# Side-chain replacements in a minibinder against an Hsp90 activator homologue

A tyrosine on a target helix is the landmark of this binding site, offering a broad aromatic ring and a hydroxyl for hydrogen bonding. The target is the Activator of Hsp90 ATPase homologue 1/2-like C-terminal domain-containing protein of Chitinophaga parva, and the binder is a 73-residue minibinder.

Target sequence: MTMEVFSLQKRIAINASPAVIWEALTVPAVMQRWIVDVPVQIIITPRCGGQLQFSGDLHGIPFNNHGEILHWKPEQFVQYTYWSSLSQQADVPEHYARISFRLDEPGHLHFAQENILTAPTYHHFNYYWNTALGLIKKVCEEPVQ

Starting binder: QQQDEETDVENSEEENEKNIKALVQSPAVQRVAKKAGLPDEVEIREIVKENVRKGFSYAAIHRAIVKKAKQQQ

Folding the sequences together gives this model.
Amino acid sequence: MTMEVFSLQKRIAINASPAVIWEALTVPAVMQRWIVDVPVQIIITPRCGGQLQFSGDLHGIPFNNHGEILHWKPEQFVQYTYWSSLSQQADVPEHYARISFRLDEPGHLHFAQENILTAPTYHHFNYYWNTALGLIKKVCEEPVQ
Amino acid sequence: QQQDEETDVENSEEENEKNIKALVQSPAVQRVAKKAGLPDEVEIREIVKENVRKGFSYAAIHRAIVKKAKQQQ
């Protein structure tokens, strides 16, 4: 049986150092500024095998999303699994997406999300990440004052 | 507390229609709408459509739904 899954890839120019971009992707206080519009409790253990968790309340709807860090290469590459309690997919490894950020190209951030199981979910995340990456760019390019 | 932000993202009308359909059907949008008291899918779709075509953020969609529901109370 051939499983048909979708993947999403985006590349965005960010006029900031790898260290600044890495901070925006991995430090909870900075991540708060781009993930969602409500306060989020963020747990991120910065190593391969480390825990990732996002929890909060989305306009009256509690959420508890989790993942595991698969790769952690400071200022170069991070990849993690991701499952959302807001999804209609059972919490089993076969349903986990894989999200990655790569900083190998100077002045650019490469994003990917793999193992997207349906076309509607693909279009949802396509829209979400367009706006989220724009916010990441904005956060990274703000003057330090 | 994500700010409303117009992004510099180029979308075709066909891509916009796919995004609108997917967002209206998404569990987050549907659950937020139900919780806020906006059960009319026609109204939900119009909110999503306006935000997508204006390039507003994902977060702005949820806020617009909550705002609309409050106006009907």

Every structure and binding effect here comes from computational prediction, and none is measured.

The landmark is target Tyr127, surrounded at the outset by binder Asn19, Leu23, Val52 and Ile61. Each design is compared with the parent sequence, meaning the best one so far. Replacements always refer to the binder.

## Design 1: S26A and R31Q

Binder Ser26, in a loop, rests against target His124, while Arg31 in helix 2 lies on target Ile61. Introduced into the parent sequence, S26A and R31Q produce a predicted gain in binding.

Ala26 keeps the histidine contact. Gln31 still meets Ile61, and also reaches target Gln88 and hydrogen bonds to the backbone of target Leu86. A neutral amide may suit this partly nonpolar spot better than a long cation, though neither replacement is tested alone. Both are carried forward.

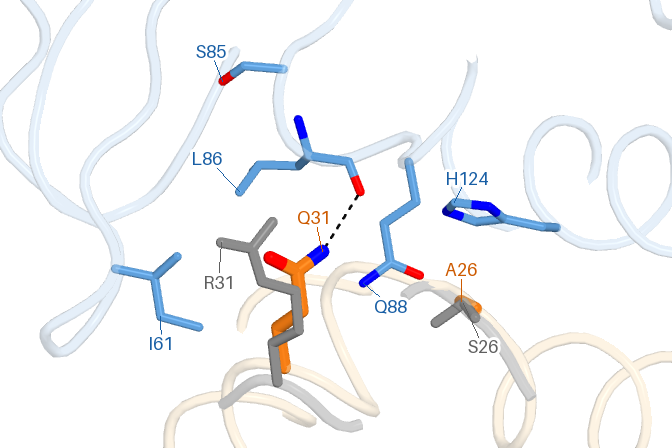
S26A and R31Q with target Ile61, Leu86, Gln88 and His124, showing old side chains in gray, new ones in orange and target residues in blue. The close-ups each come from a single predicted structure, whose polar contacts are dashed; the text counts only contacts that most of the models share.

## Design 2: V52L

Val52, in binder helix 3, sits against target Tyr127. Were the binder to take on V52L, the predicted result would be a loss of binding.

Leu52 still touches the tyrosine, but the binder shifts: its Asn19 and Asn51 lose Tyr127, and its Pro27 loses target Gln88. Leucine's longer reach probably crowds a close fit. Val52 stays.

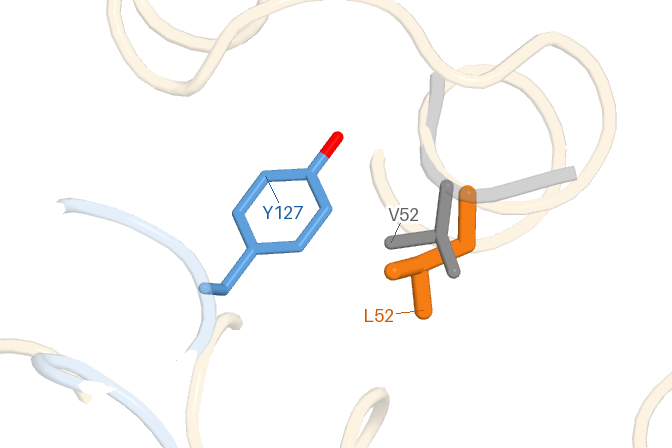
V52L beside target Tyr127.

## Design 3: N19Q, P27A and G55S

Asn19 in binder helix 1 contacts target Tyr127, and Pro27 at the start of helix 2 lies against target Ser87 and Gln88. Binder Gly55, in a loop, only grazes Tyr127. My read on N19Q, P27A and G55S is a large loss in predicted affinity.

The binder can no longer be placed reliably, so there are no new contacts to interpret. A longer amide, a missing proline ring or a less flexible loop could each be responsible. None is kept.

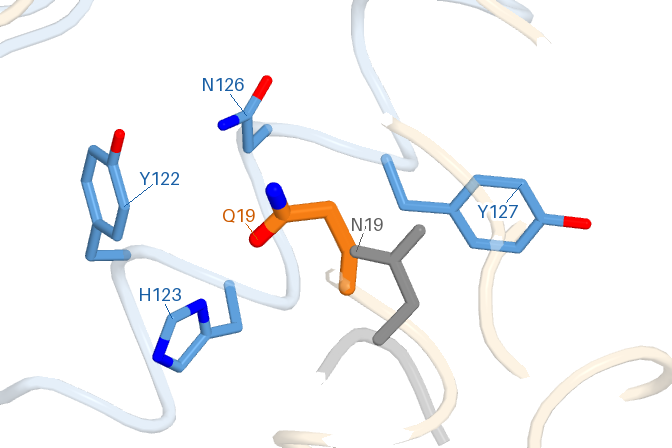
N19Q with target Tyr122, His123, Asn126 and Tyr127.

## Design 4: V52I and F56S

Binder Val52 touches target Tyr127, and the loop residue Phe56 hydrogen bonds to it through the binder's backbone. Placed in the parent sequence, V52I and F56S produce no net change in predicted binding.

Both interactions survive, although binder Asn19 loses the tyrosine. Isoleucine branches close to the backbone as valine does, which may help it fit, and a backbone bond need not depend on a phenyl ring. The parent is unchanged.

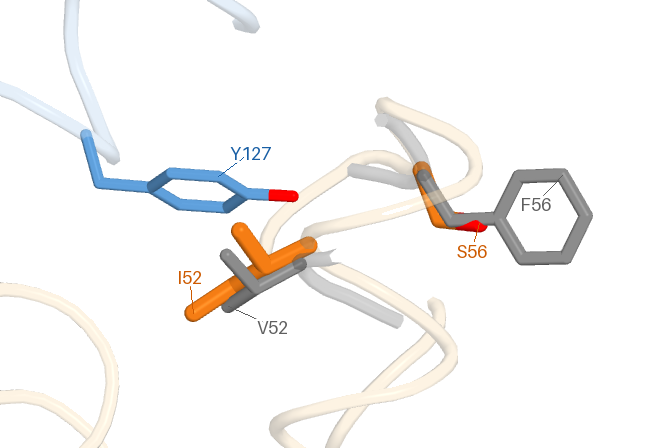
V52I and F56S around target Tyr127.

## Design 5: Q2E and V52G

Gln2, near the binder's N terminus, has no lasting target contact in the parent, while Val52 leans on target Tyr127. Were the binder to adopt Q2E and V52G, its predicted binding would stay about the same.

Glu2 remains unengaged. The binder docks differently, with the Gly52 backbone hydrogen bonding to target His124. The new pose may compensate for the missing side chain, so this says little about valine's value in the old one. Neither replacement is kept.

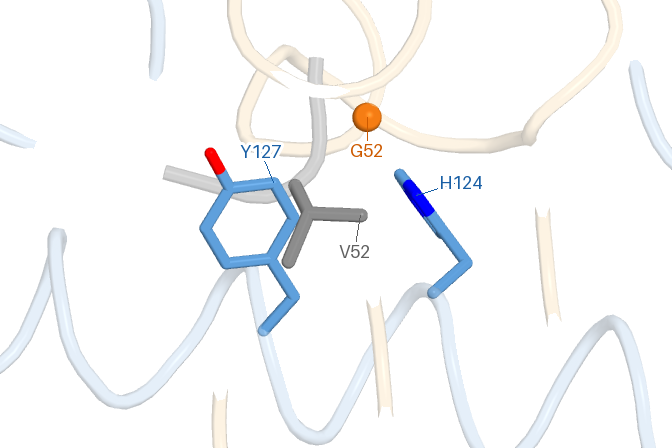
V52G with target His124 and Tyr127, the parent superimposed on the new pose.

## Design 6: S57P

Ser57, in the loop before binder helix 4, only brushes target Tyr127 and Thr131. My reading of S57P is a probable gain in modelled affinity.

Pro57 settles against target Leu135. Elsewhere, binder Glu15 gains a hydrogen bond to target Asn126, and binder Asn51 gains one to Tyr127. Proline supplies a nonpolar ring and restricts the backbone, so it plausibly steadies this loop in a useful shape. S57P joins the parent sequence.

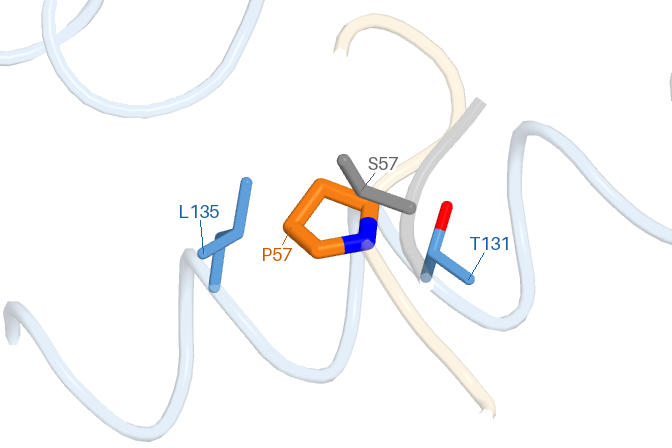
S57P with target Thr131 and Leu135.

## Design 7: Y58Q and A59G

Tyr58 in binder helix 4 nestles among target His124, Tyr127 and Tyr128, hydrogen bonding to His124 and, through its backbone, to target Thr131. Neighbouring Ala59 touches target Asp37. Introduced together, Y58Q and A59G produce a large predicted loss in binding.

The binder takes a different pose, where Gln58 merely skims target Pro120 and Gly59 has no steady partner. Glutamine cannot reproduce a ring's broad contact with an aromatic cluster, which is the likelier cause, though glycine may also loosen the helix. Both are discarded.

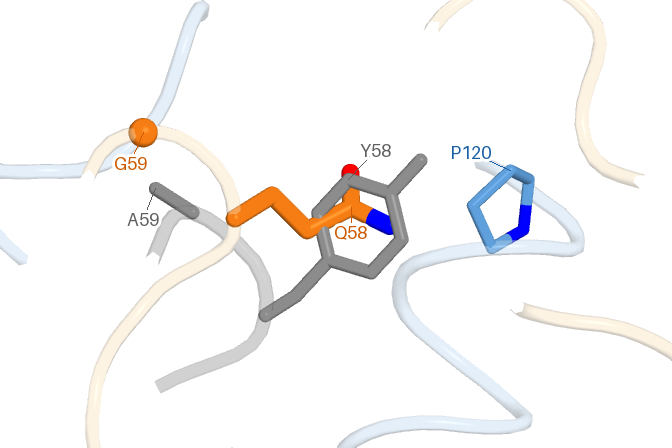
Y58Q and A59G with target Pro120, the parent superimposed on the new pose.

## Design 8: T7A, N11F and A28V

Binder loop residues Thr7 and Asn11 have no stable target contacts in the parent, and Ala28 in helix 2 scarcely reaches target Leu58 and Leu86. Were the binder to take on T7A, N11F and A28V, the expected result would be improved binding.

Ala7 tucks against target Lys10, Ile12 and Leu133, and pairs its backbone with target Arg11. Binder Glu5 adds backbone bonds to target Gln9 and Arg11 and a salt bridge to Lys10, so the binder's N-terminal segment now runs along a target strand. Phe11 covers target Asn126, Tyr127 and Asn130, while Val28 reaches Leu86.

Strand pairing and added nonpolar contact probably outweigh a lost hydrogen bond between binder Asn51 and Tyr127. No replacement can be credited individually, and all three are carried forward.

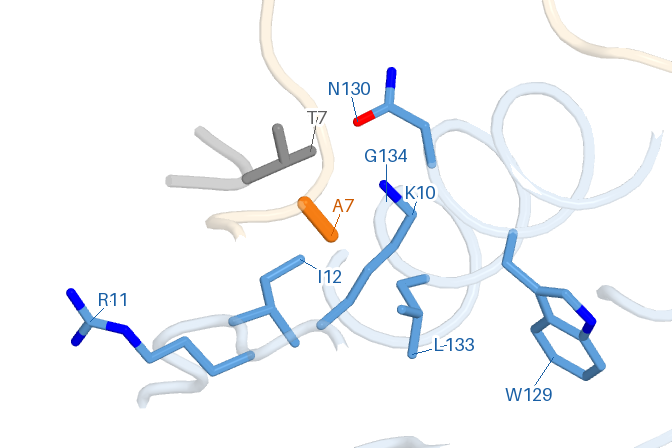
T7A among target Lys10, Arg11, Ile12, Asn130 and Leu133.

## Design 9: E6D

Glu6, on the binder's strand, forms a salt bridge with target Arg11. For E6D, my read is probably no real difference in predicted affinity.

Asp6 keeps the charge but, being shorter, only grazes target Lys10, Arg11 and Asn130. The bridge seems dispensable while its surroundings are intact. The parent keeps Glu6.

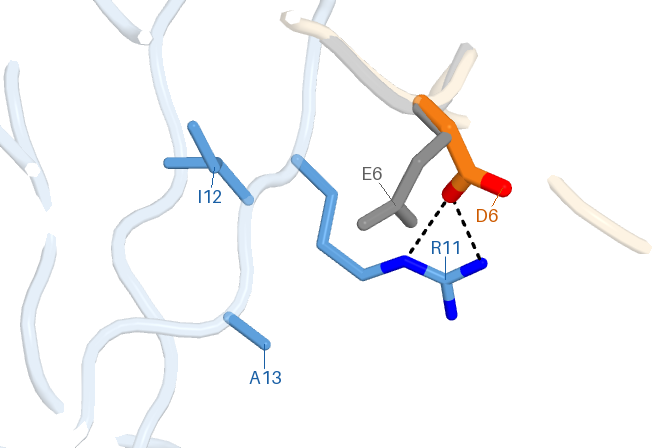
E6D beside target Arg11, Ile12 and Ala13.

## Design 10: D4V and A59G

Asp4 on the binder's strand touches target Gln9, and Ala59 in helix 4 touches target Asp37. Added to the parent sequence, D4V and A59G leave predicted binding essentially level.

Val4 spreads across target Gln9, Lys10 and Arg11, while Gly59 nearly loses Asp37. Small effects may cancel, or both may be negligible. Tolerance of glycine here points further toward Y58Q as the problem in design 7. Neither replacement is kept.

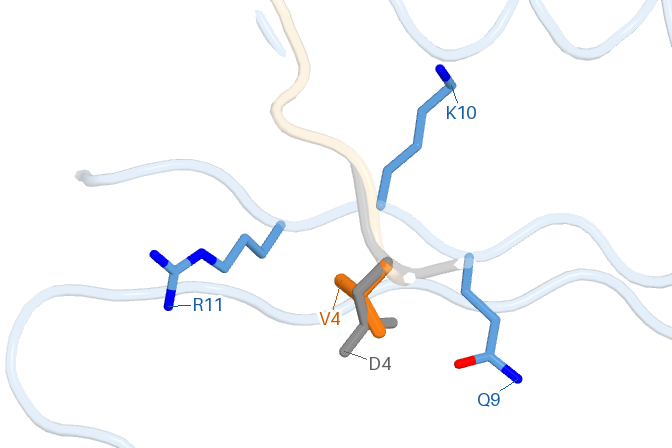
D4V against target Gln9, Lys10 and Arg11.

## Design 11: P27L

Pro27 opens binder helix 2 and rests on target Ser87 and Gln88. Were the binder to carry P27L, predicted binding would fall sharply.

No dependable pose emerges. Design 3 fared similarly with the smaller alanine among its replacements, so bulk alone is an unlikely explanation. Proline's constrained backbone probably sets the helix against this target loop. Pro27 stays.

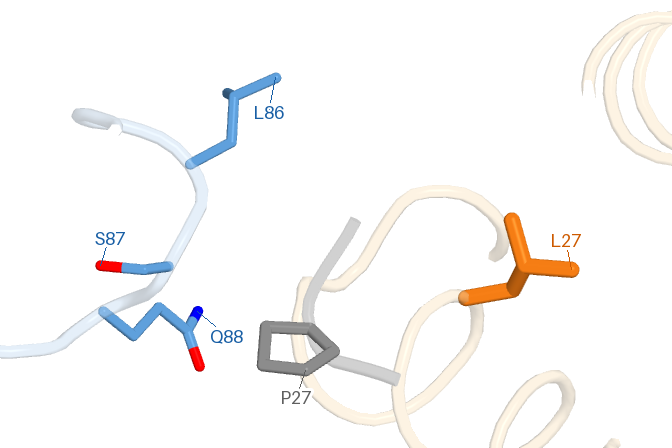
P27L with target Leu86, Ser87 and Gln88, the variant superimposed on the parent's pose.

## Design 12: K35A

Lys35 in binder helix 2 lies across target Gly60 and Ile61. I read K35A as making little difference to computed affinity.

Ala35 still touches Ile61, although binder Val32 loses that contact. The lysine has no salt bridge to give up, and its length apparently adds little. The parent stands.

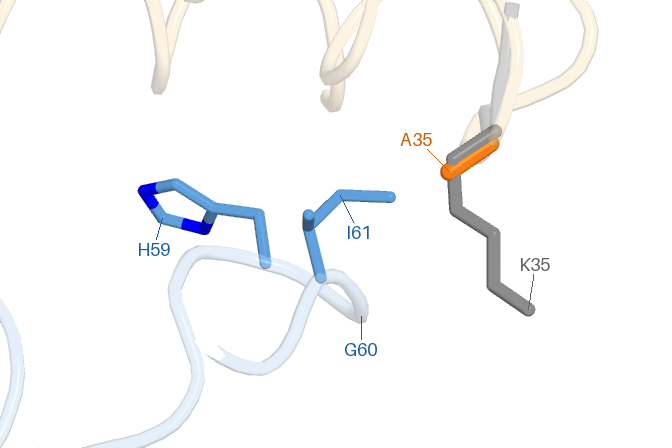
K35A near target His59, Gly60 and Ile61.

## Design 13: E5Q, E17R and A60S

Binder Glu5 pairs its backbone with target Gln9 and Arg11 and forms a salt bridge with Lys10. Glu17 in helix 1 and Ala60 in helix 4 have no regular target partners. Introduced into the parent sequence, E5Q, E17R and A60S produce no net change in predicted binding.

Gln5 preserves the pairing and trades the bridge for a hydrogen bond to target Tyr122. Arg17 and Ser60 remain unengaged. The backbone at position 5 seems to matter more than the charge. None is adopted.

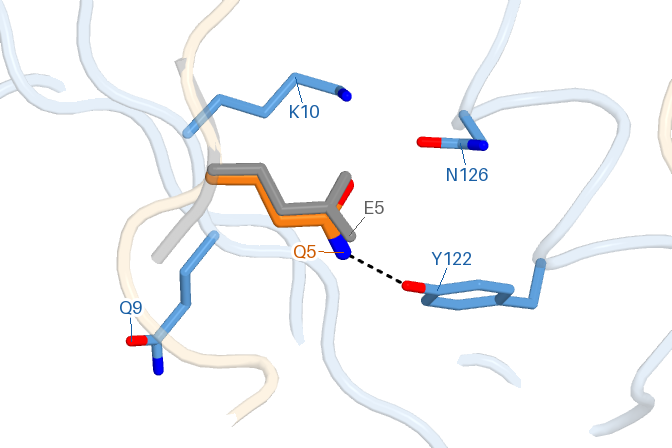
E5Q with target Gln9, Lys10, Tyr122 and Asn126.

## Design 14: D4V and E6D

On the binder's strand, Asp4 contacts target Gln9 and Glu6 bridges to target Arg11. Were the binder to combine D4V and E6D, the predicted result would be a severe loss of binding.

Val4 again spans target Gln9 to Arg11, and Asp6 hardly reaches Arg11. Binder Asp8 loses its backbone bonds to target Asn130 and its contact with Gly134, while binder Lys35 and Phe56 gain contacts elsewhere. Each replacement is tolerated in an earlier design, so their effects appear not to add simply, and the contacts do not clearly explain why. The pair is discarded.

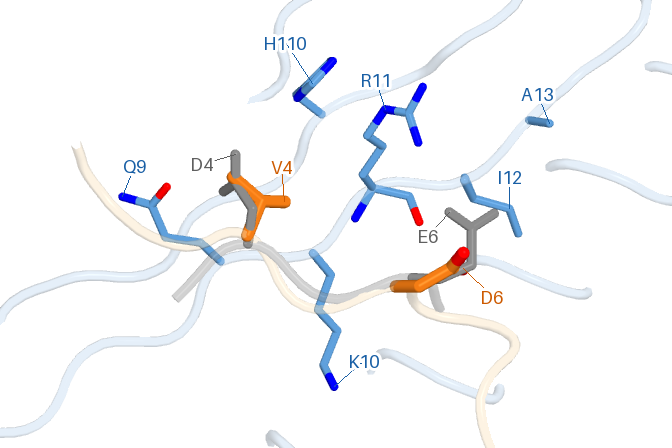
D4V and E6D along target Gln9, Lys10, Arg11 and Ile12.

## Design 15: D4V, E5Q and A59G

Binder Asp4 touches target Gln9, Glu5 pairs with the target strand and bridges to its Lys10, and Ala59 meets target Asp37. My read on D4V, E5Q and A59G is probably no real change in predicted affinity.

Val4 and Gly59 behave as in design 10. Gln5 keeps the pairing and hydrogen bonds to target Lys10 and Tyr122. Binder Asp8 loses the same contacts as in design 14, so that loss alone is unlikely to explain the drop there. New contacts from binder Ala7 to target Asn130 and binder Ile61 to Tyr127 may compensate here. The parent remains.

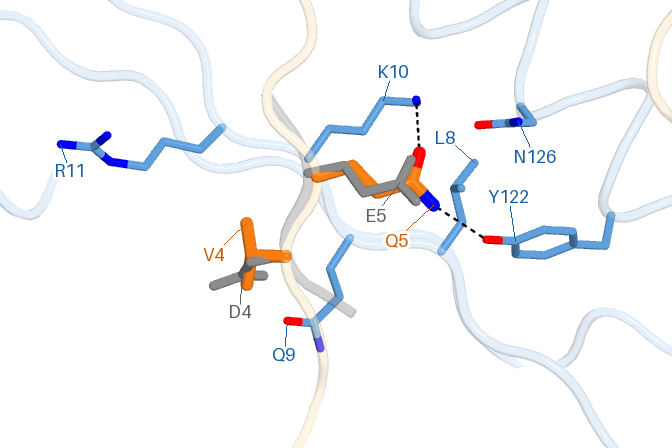
D4V and E5Q with target Gln9, Lys10, Arg11 and Tyr122.

## Design 16: F11D and R63E

Binder Phe11 covers target Asn126, Tyr127 and Asn130, and Arg63 in helix 4 forms a salt bridge with target Asp37. Brought into the parent sequence, F11D and R63E produce a large loss in predicted binding.

The pose shifts, leaving Asp11 without a steady partner and Glu63 just skimming target Ile61. Binder Glu5 loses its strand pairing and salt bridge. Removing an aromatic surface and putting an acid near Asp37 are both plausible causes, and this design cannot separate them. Neither is kept.

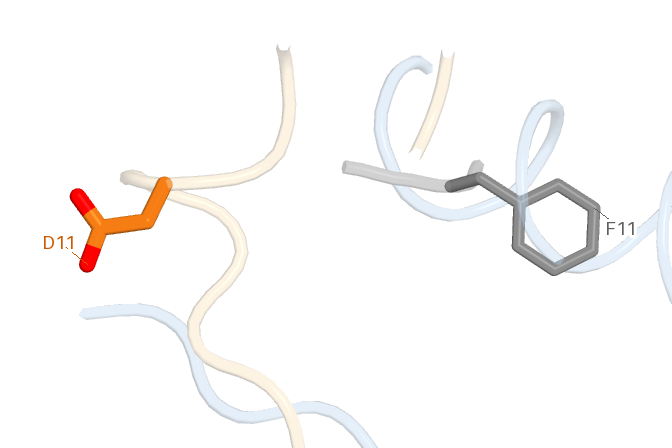
F11D, with the parent superimposed on the new pose and no target residue near enough to draw.

## Design 17: D4V and V9A

Binder Asp4 touches target Gln9, and the loop residue Val9 hydrogen bonds through its backbone to target Asn130. Were the binder to take on D4V and V9A, no appreciable change in binding would be expected.

Val4 makes its familiar contacts, while Ala9 only brushes Asn130. Binder Asp8 loses a backbone bond to Asn130 and its contact with target Gly134, and binder Asn51 regains a hydrogen bond to Tyr127. This loop appears to tolerate some rearrangement. The parent is retained.

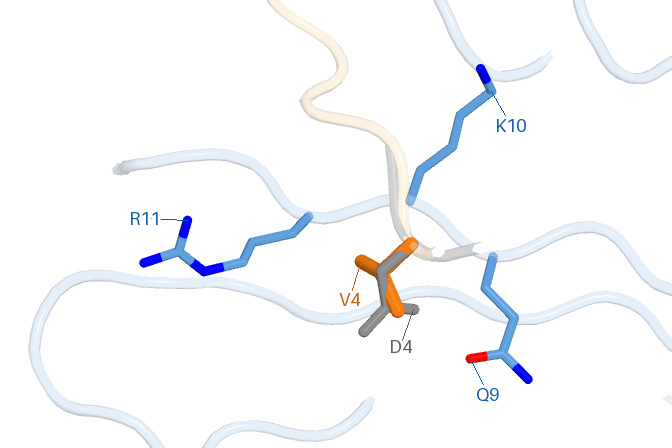
D4V beside target Gln9, Lys10 and Arg11.

## The resulting binder

The best overall is design 8, which carries T7A, N11F, S26A, A28V, R31Q and S57P. Its interface is confidently modelled, and its predicted binding is far better than that of the starting binder.

Final sequence: QQQDEEADVEFSEEENEKNIKALVQAPVVQQVAKKAGLPDEVEIREIVKENVRKGFPYAAIHRAIVKKAKQQQ

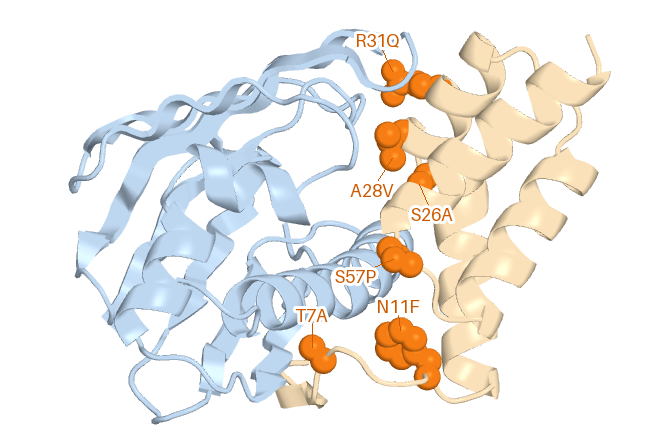
The whole final complex, with the target in pale blue, the binder in pale orange and side chains that differ from the start as orange spheres.

## What this target wants

The predictions favor enclosing the target helix around His124, Tyr127 and Tyr128 with aromatic and compact nonpolar side chains. On the binder, that means Tyr58 and Phe11, supported by Leu23, Ala26 and a valine or isoleucine at 52. Proline is favored at 57, perhaps for loop shape, since its contact with target Leu135 does not persist in the final model.

At the target loop from Leu86 to Gln88, the predictions favor binder Pro27, with nonpolar Val28 and the amide of Gln31 alongside. Along the target strand from Gln9 to Ile12, they favor backbone pairing through binder position 5 and a small Ala7. Binder Arg63 supplies a positive partner for target Asp37. Apart from the prolines and Val52, these preferences rest on grouped replacements or contacts alone.

The predictions argue against replacing Pro27, placing leucine at 52, or combining D4V with E6D. They also disfavor giving up the ring at 58, and making positions 11 and 63 acidic together. Binder positions 4, 5, 35 and 59 look more forgiving, but replacements tolerated separately still need to be assessed in combination.